Interviewer: The target is a CheW-like domain-containing protein from Eubacterium, possibly just one domain of it: MEDQNRREILCFESGGKTYAAEFESIVEICFDTQLHSIPCQPSYFCGVYHYKGMVVPVVQLEEEEIPKNHAPVLLILQSGLYQFGIALQKEPCIQAVDEAEKTADASRKLSNGRAEEKAIYTQGNKIILLLDMEKTAESLVACP

The starting design is a 64-residue minibinder: SAAAEMRRELRIPVYFLVRMLRRELREVKAGQGEESPEFREIARVLGEISPDGAEIFREAFNEL

Structure prediction before any mutation:
């Protein structure tokens, strides 16, 4: 019998914060990928990745020191028609969460302006920022 | 056809990219536009990734 209140999410570290993505949003996790640098990249932009004939813009959620034109880990995500990548230094991990661990304070926001959370889970001292993939994709294109 | 479907599917990622970079690309368009080294390098990179990438980039750039 499955527990209706438990679910698995993919957790990943960026800039000292723990983010998470729902599996429905994940296209692929790639390792040691080369990125194409282009002019006009904002500071959070890591480059462009060639994924199966498609152009995938790659960003960092939090600014970290990542080698130029390289992603040690690349998390390819999709929200509707929008596909983008997040460059990471560490491999993501699967984490089970329970709806009882969700933060009740709806006014609290811990993500930055490029990343939008849909839920926050607390497990002891660990805070997990579950991304709202649609709002995150919209934030990436909404402002300069 | 399969070719038309692939081209339509490529438009979305390229337009998404242009939207992410629109502040900087609007400055390029107001300046040298398609003659700029910035435009030409982006078009070159996208063309290497996908055969139609440079042309779709040009379309998206001109709609800014």

How does it sit?

Designer: The structures and binding outcomes here are all computational estimates, and none has been measured. Two binder helices lie against a largely nonpolar surface. On helix 1, F16, L17, M20 and L21 cover a target patch that includes F45 and P57. Helix 2 runs from the target's P39 and C40 to its H50 and V55.

Interviewer: What does L25F/S50A do in round one?

Designer: Predicted affinity is essentially unchanged, so the start remains the working design. On helix 1, L25 rests against target C40, whereas phenylalanine only grazes target I38. Loop position 50 brushes target G53 as either serine or alanine.

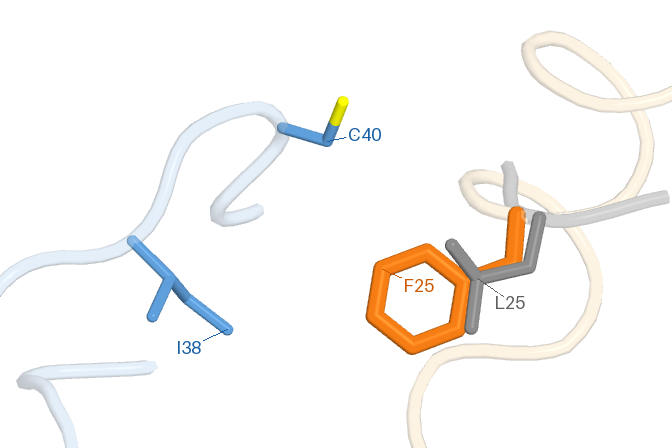
L25F near target I38 and C40, with the old side chain gray, the new one orange and target residues blue. These views use one predicted model apiece and draw its polar contacts as dashes; the text counts only contacts that most of the models share.

Interviewer: And P13V, on helix 1?

Designer: The predicted effect is neutral, and proline stays. Valine keeps the contact with target V55 and gives up target M54, suggesting that another compact nonpolar residue can serve here.

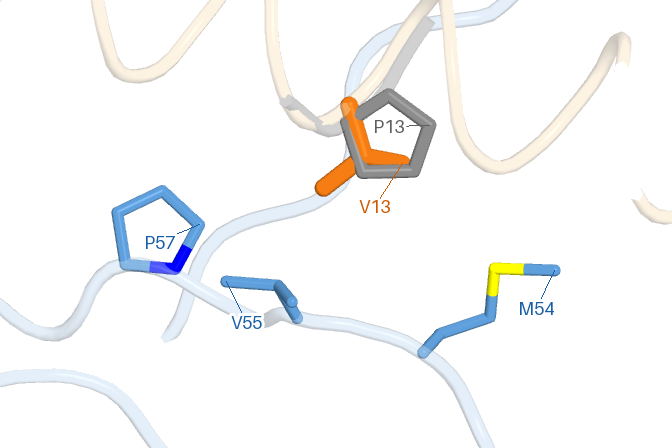
P13V beside target M54, V55 and P57.

Interviewer: What about L46K/S50F?

Designer: Predicted affinity falls sharply. L46, on helix 2, normally meets target V55, but the model cannot place this variant reliably. Burying lysine's charge could be costly, though the bulky loop substitution may also contribute.

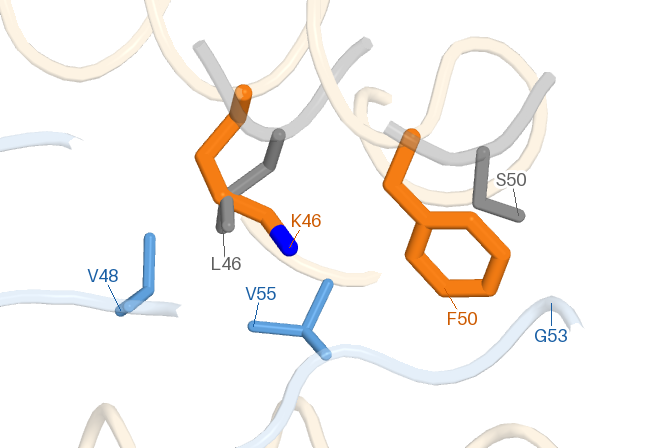
L46K/S50F with target V48, G53 and V55.

Interviewer: How does V45N/S50L fare?

Designer: It is a poorer predicted binder. V45, on helix 2, nestles against target H36 and I38, while asparagine just skims target S37. Leucine at 50 gains target M54 and V55. Losing valine's nonpolar packing may outweigh that gain, but the two effects cannot be separated.

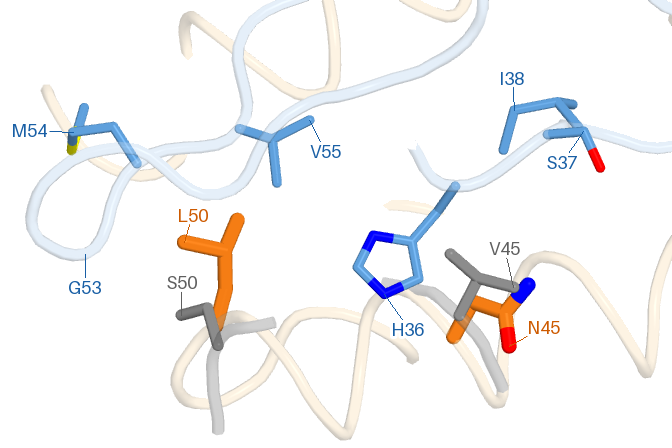
V45N/S50L with target H36, S37, I38, M54 and V55.

Interviewer: What happens with M20Q/E24L, both on helix 1?

Designer: By the model, it is far less likely to bind. M20 ordinarily sits among target F45, P57 and L140, and E24 against target C40. The variant has no dependable placement. Polar glutamine may suit that greasy patch badly, although E24L could share responsibility.

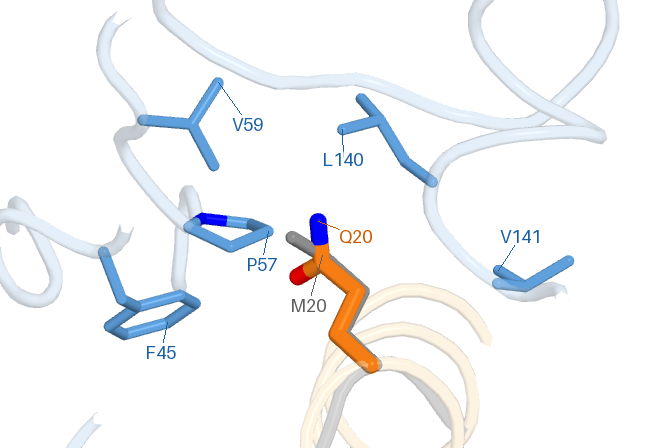
M20Q amid target F45, P57 and L140.

Interviewer: And L10A?

Designer: The predicted effect is positive, and this becomes the working design. L10, on helix 1, only skirts target G53, M54 and V55, and alanine keeps a faint touch on M54. These contacts don't explain the gain, though a large side chain seems unnecessary at this edge.

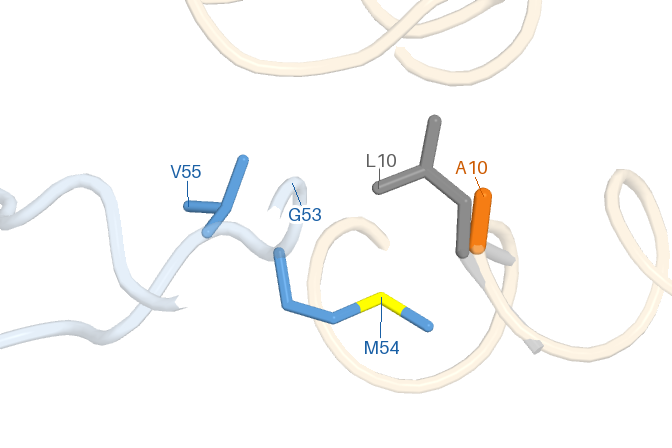
L10A near target G53, M54 and V55.

Interviewer: What comes of E41L, on helix 2?

Designer: Predicted affinity falls relative to the L10A design. Both side chains lie against target P39, so the contacts offer no clear cause. Glutamate may simply suit a partly exposed position better.

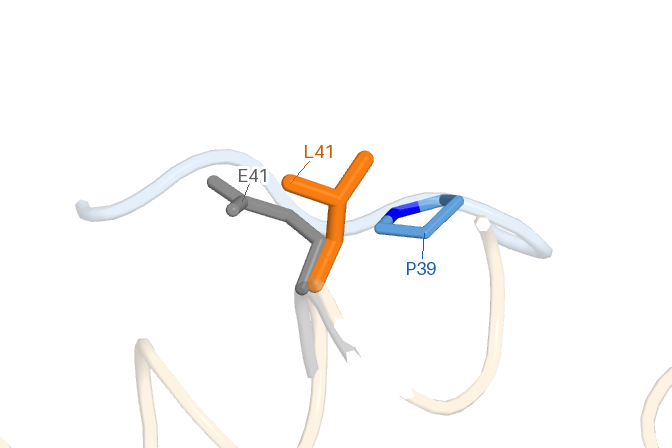
E41L beside target P39.

Interviewer: How about L21V?

Designer: That makes a poorer predicted binder, although valine still meets target P42 and F45 as leucine does. Being shorter and branched close to the backbone, it may fill the space less well or sit less comfortably in the helix.

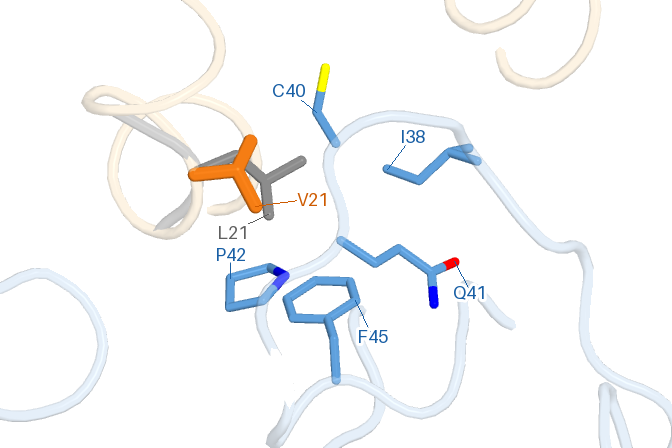
L21V with target P42 and F45.

Interviewer: What does the round with M20V/E24Y show?

Designer: The predicted effect is strongly negative. Valine keeps target F45 and picks up V141, but lacks methionine's reach to P57 and L140. Tyrosine, like glutamate, meets target C40. Binder L21 also loses target F45. Shortening residue 20 is a plausible cause, but this pair doesn't isolate it.

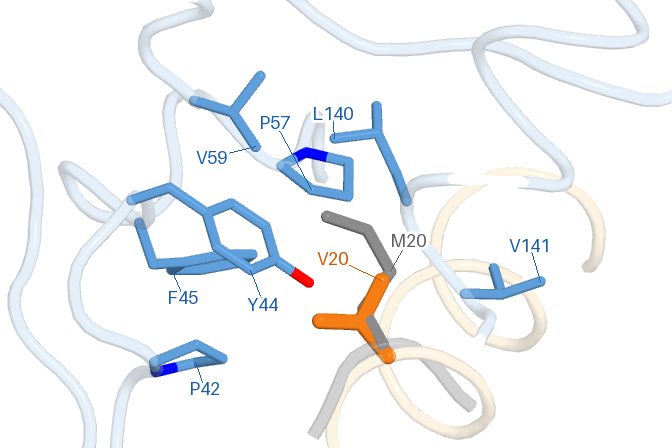
M20V among target F45, P57, L140 and V141.

Interviewer: And P51K, in helix 3?

Designer: Predicted affinity falls steeply, and no trustworthy bound arrangement emerges. P51 has no consistent contact with the target, so its role may be structural, perhaps setting the turn into helix 3.

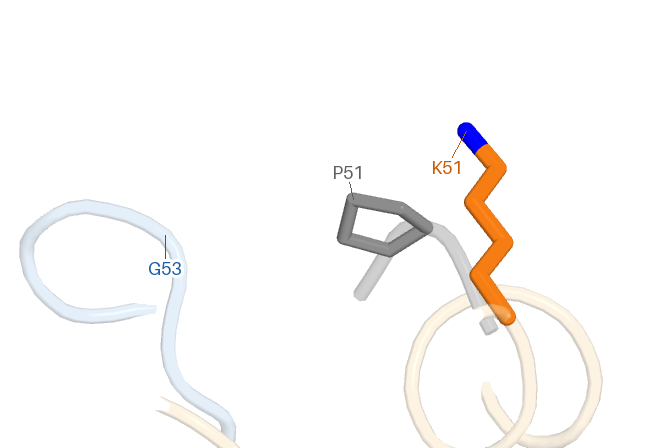
P51K with target G53.

Interviewer: What does P13W do?

Designer: The model makes it less likely to bind. Tryptophan keeps target M54 but trades target V55 for Q83. Since valine holds V55 and is tolerated, a compact residue against V55 seems preferable.

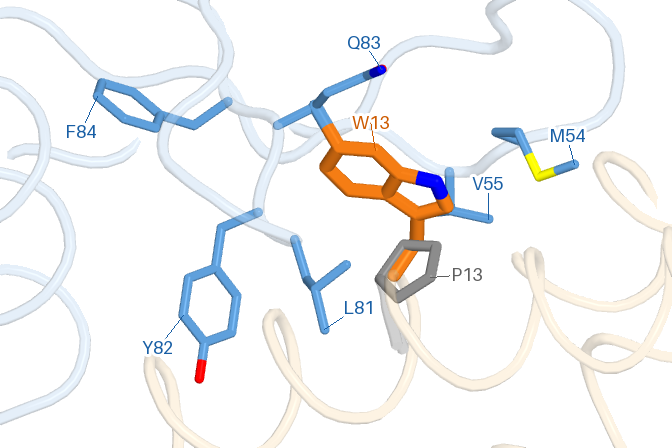
P13W near target M54, V55 and Q83.

Interviewer: And S50P, in the loop?

Designer: Its predicted effect is negative. In the working design, serine lightly touches target G53 and V55, while proline brushes only G53. Neighbouring binder I49 loses target H36, so a stiffer loop may be shifting the end of helix 2.

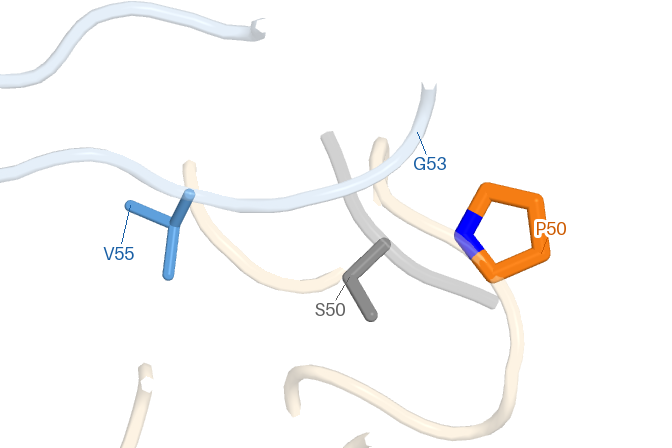
S50P beside target G53 and V55.

Interviewer: How does L46T turn out?

Designer: It is a poorer predicted binder. Leucine's packing against target V55 dwindles to a graze with the smaller, more polar threonine. Hydrogen bonds appear elsewhere, including one from binder R19 to target Y82, but apparently do not compensate.

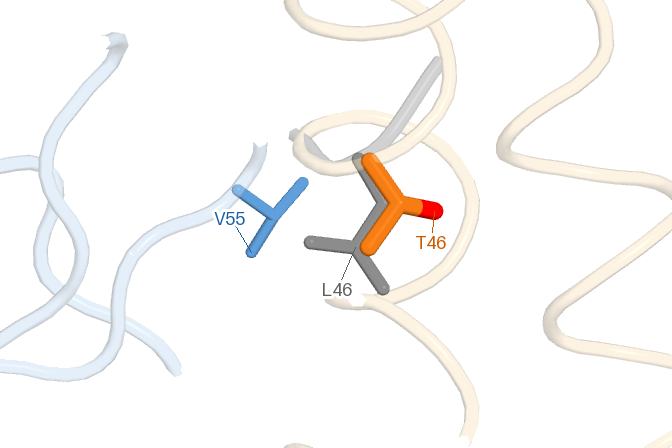
L46T next to target V55.

Interviewer: What about L21Y?

Designer: Binding becomes much less likely, by the model. Tyrosine keeps target P42 and F45 and adds I38, C40 and Q41. However, binder L17 loses target V48, R23 loses target P144, and L25 loses target C40. The large ring may wedge helix 1 out of position.

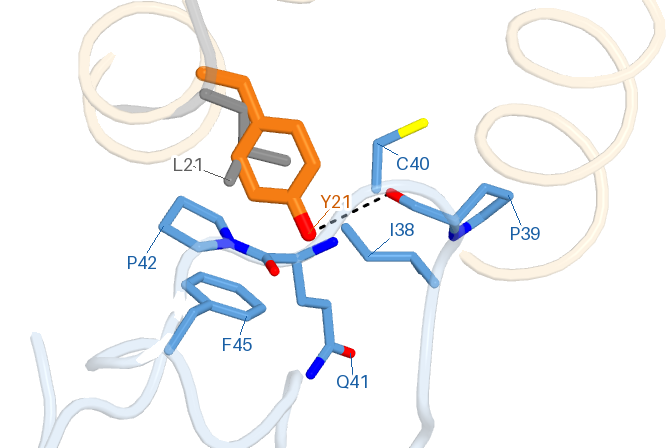
L21Y among target I38, C40, Q41, P42 and F45.

Interviewer: What follows from E24R/G53H?

Designer: Predicted affinity rises, and both substitutions join L10A in the working design. The binder's own G53, in helix 3, has no steady target contact. Histidine there settles against target M54 and V55 and hydrogen-bonds to the V55 backbone, chemistry that suits an accessible strand. Arginine at 24 keeps glutamate's contact with target C40. The histidine offers an appealing explanation, but neither substitution appears alone, so the credit belongs to the pair.

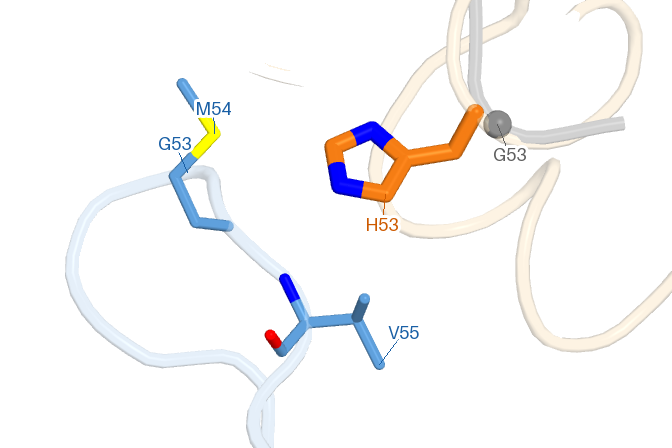
Binder G53H with target G53, M54 and V55.

Interviewer: And M20I?

Designer: Predicted affinity falls, so methionine stays. Isoleucine retains target F45 and V141 but exchanges P57 and L140 for P42 and Y44, while binder L21 loses target P42 and F45. As with valine, a branched side chain seems unable to follow methionine's path and may disturb its neighbour.

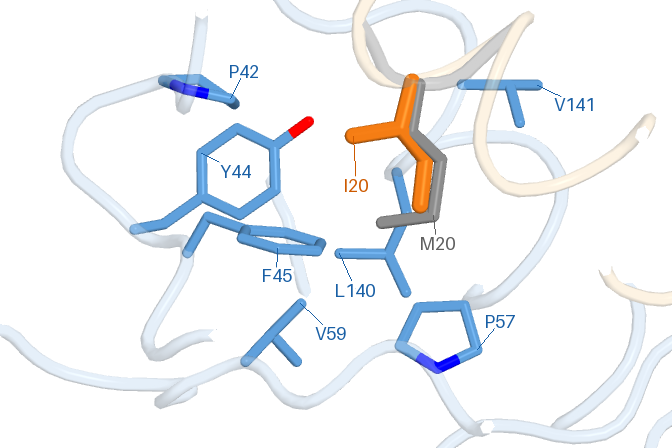
M20I amid target P42, Y44, F45, P57, L140 and V141.

Interviewer: Which design comes out best overall?

Designer: The one carrying L10A/E24R/G53H, a far better predicted binder than the start, with a confidently modelled interface: SAAAEMRREARIPVYFLVRMLRRRLREVKAGQGEESPEFREIARVLGEISPDHAEIFREAFNEL

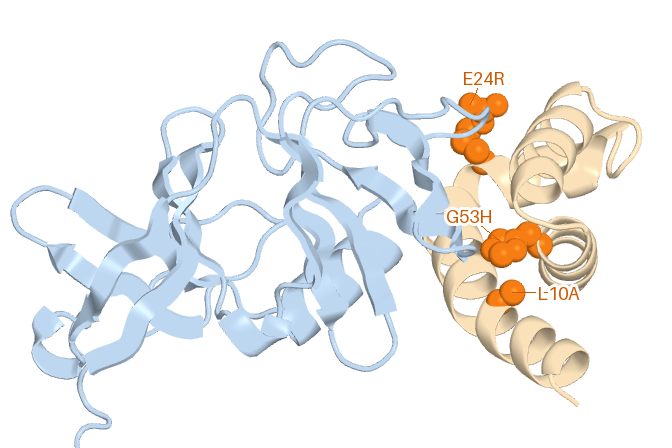
The final complex, with the target pale blue, the binder pale orange and the L10A/E24R/G53H side chains as orange spheres.

Interviewer: So what does this target want from a binder?

Designer: The predictions favor closely fitted nonpolar side chains. On the binder, that means flexible methionine at 20 reaching target P57 and L140, leucine at 21 against target P42 and F45, and both leucine at 46 and a compact residue at 13 against target V55. Valine at 45 probably helps too. Binder F16, L17 and I49 also carry the modelled interface, though no round varies them.

Around that core, the predictions favor alanine at 10 and arginine at 24 paired with histidine at 53, while keeping E41 and P51. They disfavor isoleucine at 20, valine or tyrosine at 21, tryptophan at 13, proline at 50 and polar replacements at 46. Extra contacts at one position appear to be worth little when its neighbours lose theirs.